# A nanobody against an enamine/imine deaminase

The surface covered by this nanobody was mostly loops, with parts of helices and a strand, where acidic side chains lay among methionines and a few basic residues. It belonged to an enamine/imine deaminase from Candidatus Cloacimonadota.

Target sequence: MQSVNTHLAPAAIGPYSQGILMNNTLFISGQLGIDPRTGEMPMSFEAQANLVFNHIKSILDAASMGFAHVVKVTVYLDDMNHFSLLNDIYTRNFSAPFPAREVVEVSRLPKDAMIEIAVIAMK

Starting nanobody, a VHH of 117 residues: QLQLVESGGGLVQAGGSMRLSCAASGSIIRKVVGWHRQAPGKQRELVAAIYRSRTKYDDSVKGRFTISRDNTKNTVYLQMNSLKVEDTAVYYCARENSSGSGYHYYWGQGTQVTVSS

Predicted complex (target, then binder):
Amino acid sequence: MQSVNTHLAPAAIGPYSQGILMNNTLFISGQLGIDPRTGEMPMSFEAQANLVFNHIKSILDAASMGFAHVVKVTVYLDDMNHFSLLNDIYTRNFSAPFPAREVVEVSRLPKDAMIEIAVIAMK
Amino acid sequence: QLQLVESGGGLVQAGGSMRLSCAASGSIIRKVVGWHRQAPGKQRELVAAIYRSRTKYDDSVKGRFTISRDNTKNTVYLQMNSLKVEDTAVYYCARENSSGSGYHYYWGQGTQVTVSS
Repeated sequence: MQSVNTHLAPAAIGPYSQGILMNNTLFISGQLGIDPRTGEMPMSFEAQANLVFNHIKSILDAASMGFAHVVKVTVYLDDMNHFSLLNDIYTRNFSAPFPAREVVEVSRLPKDAMIEIAVIAMK
Repeated sequence: QLQLVESGGGLVQAGGSMRLSCAASGSIIRKVVGWHRQAPGKQRELVAAIYRSRTKYDDSVKGRFTISRDNTKNTVYLQMNSLKVEDTAVYYCARENSSGSGYHYYWGQGTQVTVSS
């Protein structure tokens, strides 16, 4: 089991890794829309979601993978009314055939974020 | 359509205080809500925004302005203290609109704040 790390995504601030690579399978921890340089979280959903996808891209790159290797996406939303905007941003990053996906509304996310995304990628 | 009605504006002396209110016709829970302002000859700029426990302020108003909300009344407040002449502007209430394609805001009609020296 190999940890995958990049300074282009928020550093782990607890007992977890940004990514774990095992048997050509990459598990990426849930990413929040936090600027890794400043530690700040933008107020808008769109800005947070764009950061989340940028972080996932950076961790994939660090494992020599890309979005085409992603097979499962779990999306946590603060408010399901953001679903349409999620899909707009999502399709800027993924192309058909799309990975398996679940989207769940939660009562609260870490740091009162609006979105958190975890992925599984495989070569 | 969501309606946003601002109130509380007017004339105030520099150094004074004023509280703006924005009543929404629909829920503000789980929505970004905030205040923007437009001074004569300038572009509209964000003043303050609130989402759950998180707030954001323009640097020019930090420490002087406080945004808050009452979810049971669907109302957002802007407490403005230590007012300066440069705070003179039309203040607009805004709530995020994420239900269509793209990201935009519902806007109120605005309330004038005039700070005299």

Every structure here was computed, and every verdict on binding was a prediction from a modelled interface, not a measurement. Numbering runs sequentially along each chain, without an antibody scheme, and all edits were in the binder.

## The CDR2 and CDR3 loops

The first mutant combined R54I, T55V and S98Q, and it scored above the start. In CDR2, Ile54 kept the arginine's packing against target Met43 but gave up its contact with Met41 and its hydrogen bond to the Asp112 backbone. Position 55 still only grazed Met43. In CDR3, the longer Gln98 packed and hydrogen-bonded with target His82, displacing binder Glu96 as its partner. No edit could be credited alone, and all were carried forward.

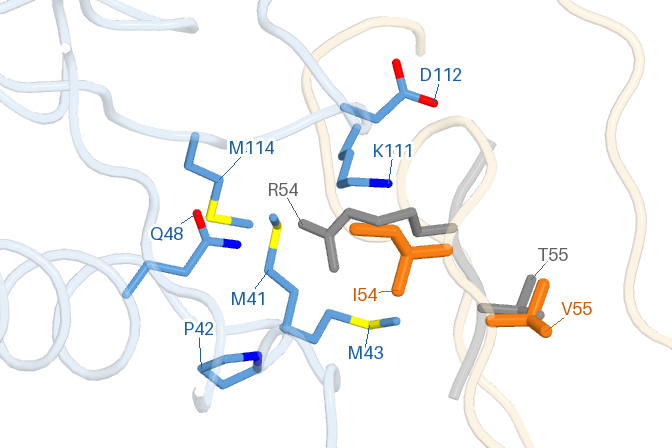
R54I and T55V near target Met41, Met43 and Asp112, with old side chains gray, new ones orange and target residues blue. In every panel, a dashed line is a polar contact in that particular model; some don't hold up in repeat predictions, and the text doesn't count them.

Adding Y51H, I54N and S99Q gave a mutant that ranked higher than the running best. His51, like the tyrosine, lay against target Met43 and Met114 and hydrogen-bonded to Asp78. Asn54 traded nonpolar packing for hydrogen bonds to the target backbone at Lys111 and Asp112, a natural job for a short amide. Gln99 found no lasting partner, while binder Arg30 gained a bond to the backbone of target Val106. This became the running best.

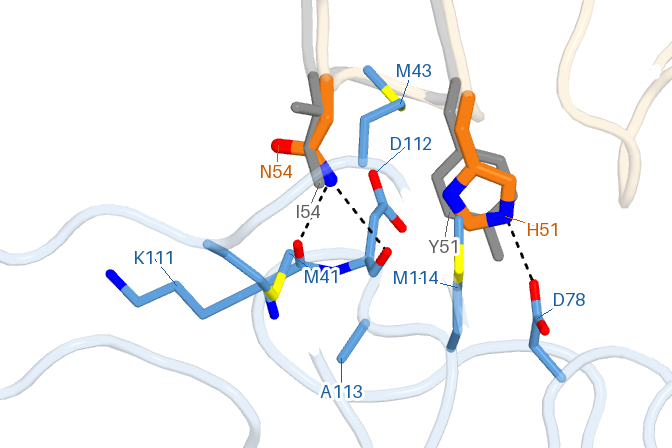
Y51H and I54N with target Met43, Asp78, Lys111, Asp112 and Met114.

S53Y was inferior by the score. The binder's small serine had hydrogen-bonded to target Asp112 through both side chain and backbone, whereas tyrosine leaned on target Arg108. That packing apparently did not repay the lost bonds, even though a close approach between the like charges of Arg108 and binder Arg52 also disappeared.

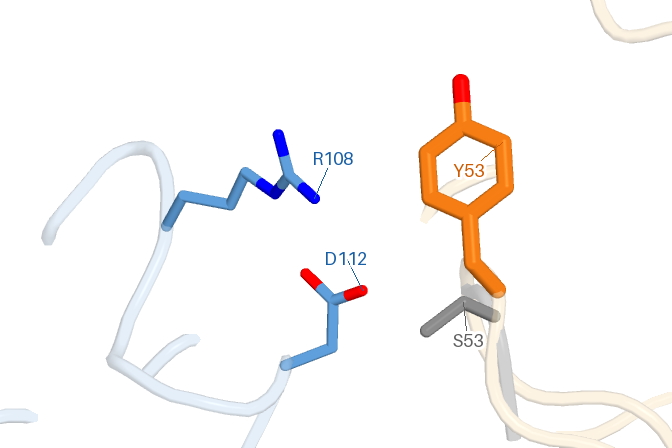
S53Y with target Arg108 and Asp112.

Together, I50P, H51I and Y103L scored far below the running best. No reliable pose emerged, so the new contacts were unknown. Isoleucine could not supply the histidine's hydrogen bond to target Asp78, and proline may have distorted the start of CDR2.

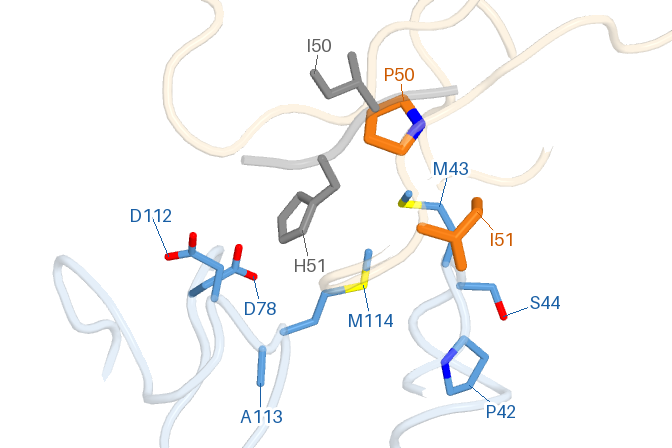
H51I and I50P laid onto the earlier design's pose, near target Met43, Asp78 and Met114.

## Around the target's methionines

V32W, in CDR1, ranked far lower. The binder's valine had rested against target Met43, and with tryptophan the nanobody could not be placed with confidence. Both residues are hydrophobic, so the likely problem was the bulk of the indole ring.

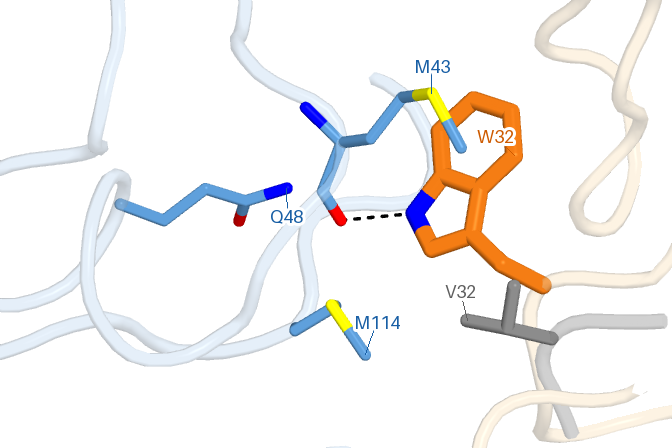
V32W with target Met43, Gln48 and Met114.

The mutant with I50P, R52T and G100D was far inferior by the score. Binder Arg52 had formed a salt bridge with target Asp78, bonded to the Ser107 backbone and packed against Asp112. Now the nanobody sat differently: Thr52 merely brushed target Leu85, Pro50 grazed Met43, and Asp100 held no steady contact. Losing arginine was a plausible cause, though inseparable from the other edits.

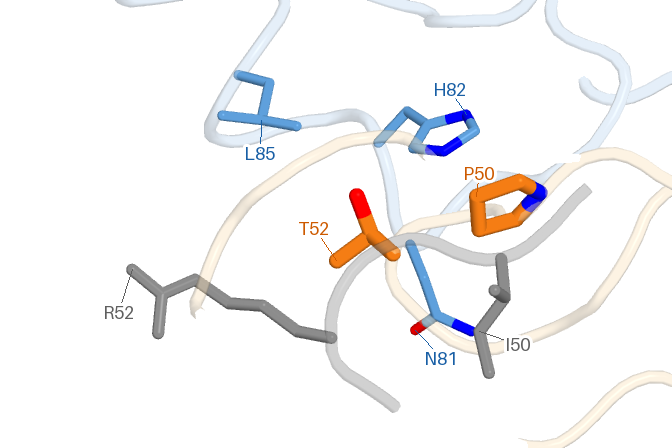
R52T and I50P near target Asn81, His82 and Leu85, with the old binder laid onto the new pose.

## The edges of the interface

Y103D, in CDR3, was superior by the score. Tyrosine had only skimmed target Ser44, and aspartate made no lasting contact itself. Nearby, however, binder Gln98 gained a hydrogen bond to target Asp79, and the backbone of binder Gly102 bonded to target Glu46. The benefit seemed indirect, perhaps a change in how the loop settled. The edit joined the running best.

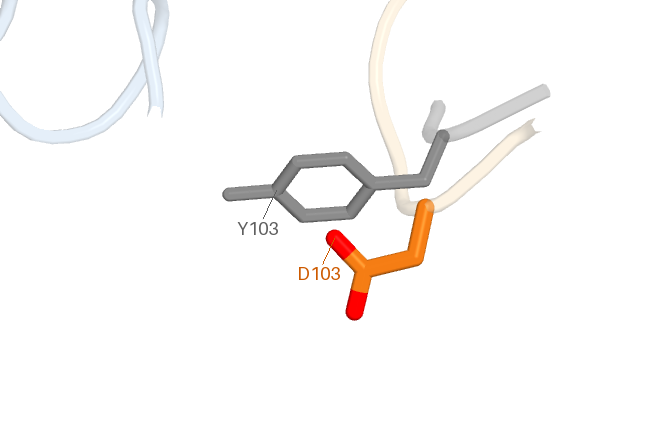
Y103D, with the old binder laid onto the new pose and no target residue near enough to draw.

With N54L, the design scored far below the new running best. Leucine packed against target Met41, but its nonpolar side chain could not replace the asparagine's bonds to the Lys111 and Asp112 backbone. The newly gained CDR3 bonds vanished too. Polar pairing seemed to suit this site better than packing, so the earlier gain with isoleucine may have come from its companion edits.

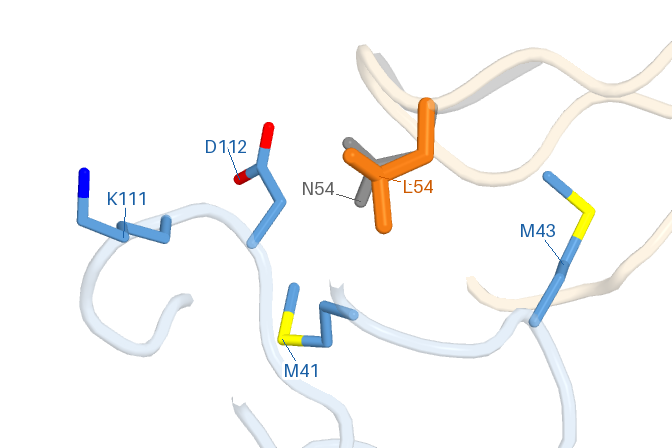
N54L with target Met41, Met43, Lys111 and Asp112.

## Around target Asp78 and Asp79

K31H ranked lower. Binder Lys31 had made a salt bridge with target Asp79, which histidine, shorter and mostly neutral, hardly reached. Binder Arg30 also lost its bond to the target's Asp78 backbone, and Gln98 its bond to His82. Reach and positive charge probably both mattered here.

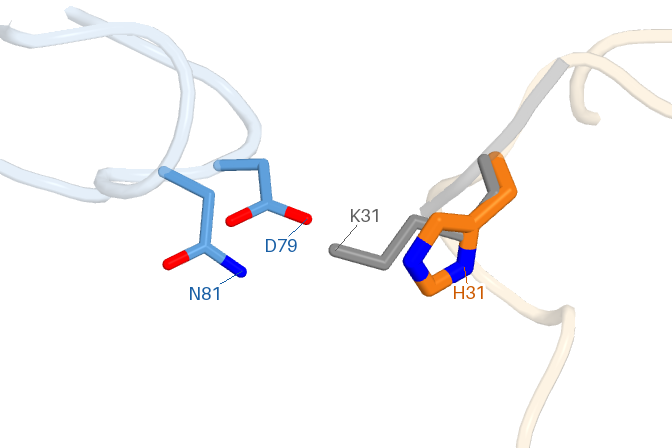
K31H with target Asp79 and Asn81.

H51Y, a return to the starting residue, was far inferior by the score. Local contacts did not explain this, since tyrosine kept the histidine's interactions with target Met43, Met114 and Asp78. The losses fell on binder Gln98, which gave up its bonds to target Asp79 and His82 and its packing on Asn81. The larger ring may have shifted how the nanobody sat.

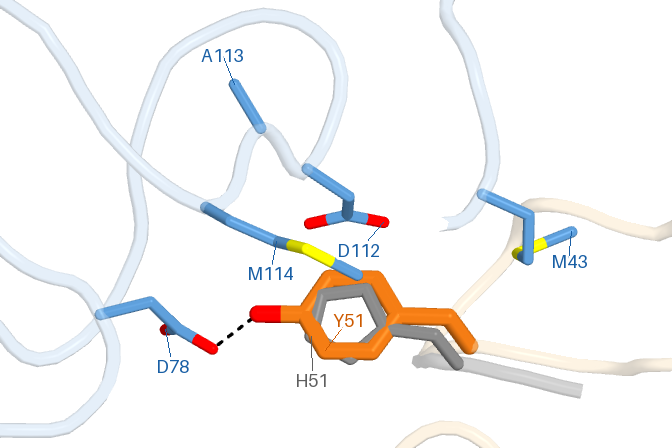
H51Y with target Met43, Asp78 and Met114.

Combining V32Y, H51M and Q98V produced a mutant that ranked far lower, with no dependable pose. The edits put a large ring where valine had met target Met43, and removed the polar groups that had bonded to target Asp78, Asp79 and His82. Any of these could have contributed.

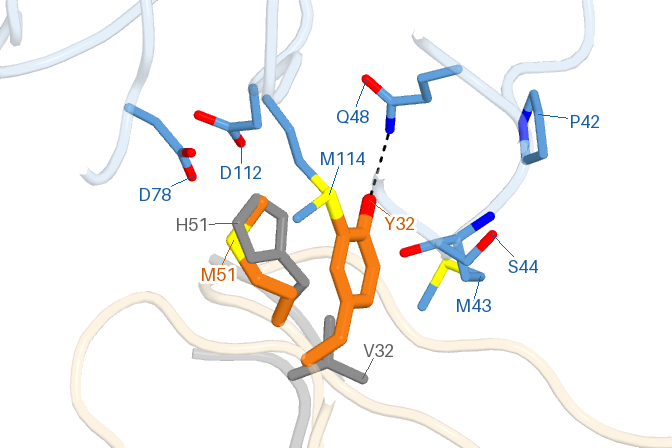
H51M and V32Y with target Met43, Asp78 and Met114.

R30K, H51Y and G102S together scored below the running best. Lys30 preserved the salt bridge with target Glu105 and the bond to the Asp78 backbone, but lacked the broader arginine's bond to Val106 and packing on Glu105. Tyr51 kept the histidine's contacts, while binder Ser102 lost target Glu46 and Gln98 again lost its hydrogen bonds. The contacts left unclear why the drop was milder than with H51Y alone.

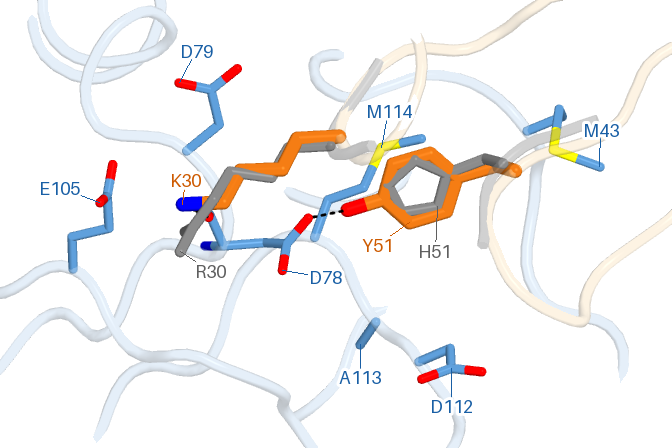
R30K and H51Y with target Met43, Asp78, Asp79 and Glu105.

## The polar contacts across the CDRs

The mutant carrying H51G, N54T and Q98S ranked far lower and yielded no trustworthy pose. Glycine removed the ring that had lain on target Met43 and Met114. Threonine and serine can still form hydrogen bonds, but may have been too short to reach the partners of the amides they replaced.

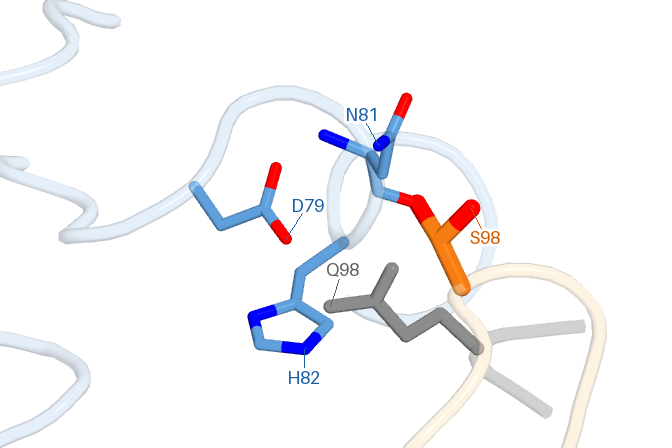
Q98S with target Asp79, Asn81 and His82.

R30N, K31D and R52T, made together, were far inferior by the score, and the pose was again uncertain. The edits removed the positive charges paired with target Glu105, Asp79 and Asp78, respectively. Binder Asp31 also brought a negative charge that this acidic patch would be expected to repel.

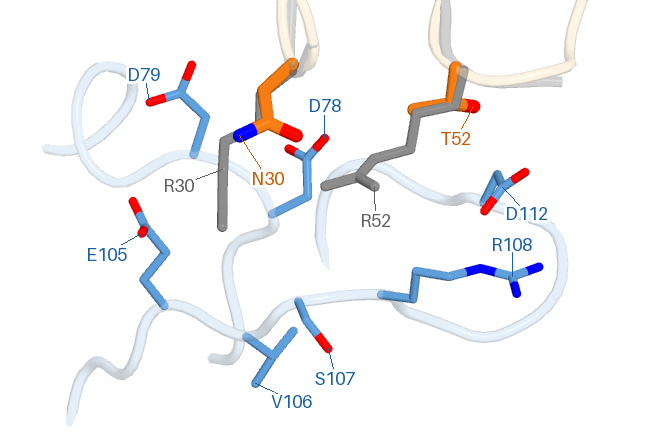
R30N and R52T laid onto the earlier design's pose, near target Asp78, Asp79 and Glu105.

With H51Y, N54R and V55T, all starting residues, the design scored far below the running best. Arg54 packed on target Met41 and bonded to the Asp112 backbone, but missed Lys111. Tyr51 no longer packed on target Met43, and Thr55 had no steady partner. Binder Arg52 also lost its salt bridge to target Asp78, suggesting that the CDR2 residues depended on one another for placement.

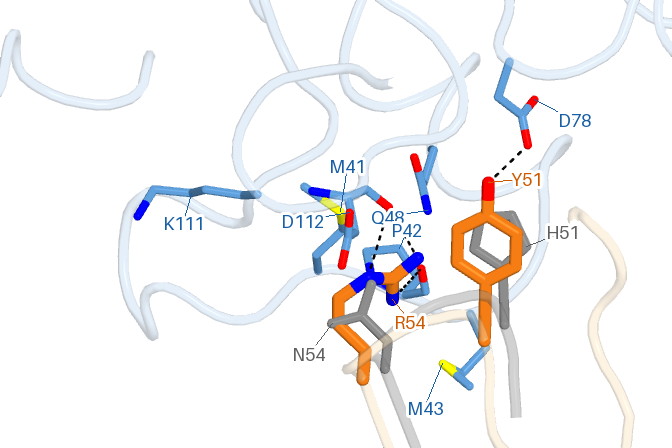
N54R and H51Y with target Met41, Met43, Asp78 and Asp112.

K31R, H51Y and E96R ranked far lower as a group. Arg31 maintained the salt bridge with target Asp79, Tyr51 kept the histidine's partners, and Arg96 only brushed target Met43 and Ser44. CDR3 lost its packing on target Asn81 and its bond to Glu46. Because H51Y alone had caused a large drop, neither arginine could be judged separately.

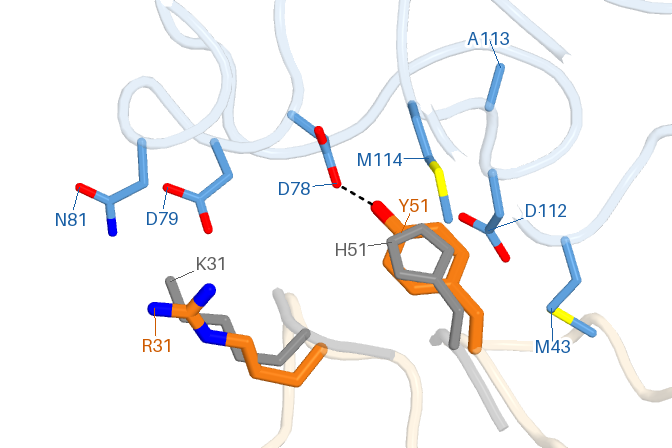
H51Y and K31R with target Met43, Asp78, Asp79 and Met114.

The combination of V32I, R52G and V55T scored far below the running best. Ile32 reached target Met114 as well as Met43, and position 55 stayed marginal. Gly52, however, forfeited the salt bridge to target Asp78 and the bond to the Ser107 backbone, while binder Arg30 and Gln98 also lost contacts. The added hydrophobic packing apparently could not cover these losses.

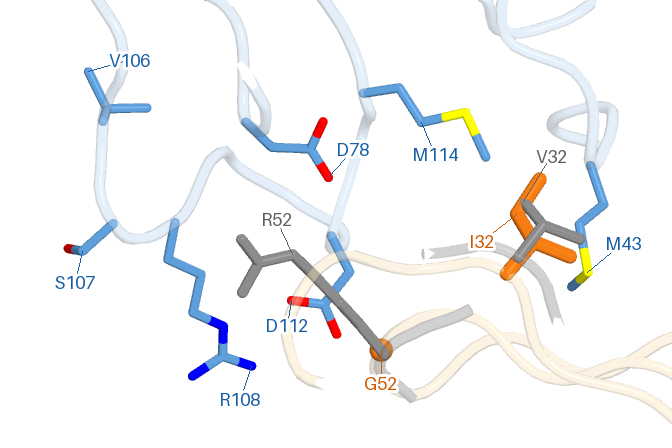
R52G and V32I with target Met43, Asp78, Ser107 and Met114.

## The whole interface

The overall best was the design completed by Y103D. It differed from the start by Y51H, R54N, T55V, S98Q, S99Q and Y103D, ranked far higher, and had a confidently predicted interface.

Final sequence: QLQLVESGGGLVQAGGSMRLSCAASGSIIRKVVGWHRQAPGKQRELVAAIHRSNVKYDDSVKGRFTISRDNTKNTVYLQMNSLKVEDTAVYYCARENQQGSGDHYYWGQGTQVTVSS

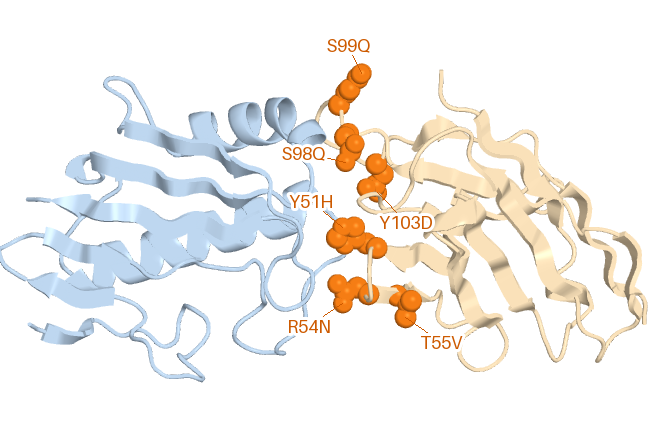
The final complex, with the target pale blue, the binder pale orange and side chains that differ from the start as orange spheres.

The predictions favored long, positive binder side chains facing the target's acids: Arg30 at Glu105, Lys31 at Asp79 and Arg52 at Asp78. Against target Met43 they favored modest size, with binder Val32 and His51 packing alongside Lys56, and the histidine also meeting target Met114 and Asp78. The target loop at Lys111 and Asp112 suited the binder's small, polar Ser53 and Asn54. In CDR3, the Gln98 amide engaged target Asp79 and His82, the Gly102 backbone met target Glu46, and aspartate was preferred to tyrosine at position 103.

Single edits argued against larger aromatic residues at binder positions 32, 51 and 53, leucine at 54 and histidine at 31. Combined edits argued, less directly, against proline at 50 and removing Arg52. Overall, the best predicted binding came from matching the target's acids with positive charges and keeping compact side chains that preserved the hydrogen bonds around them.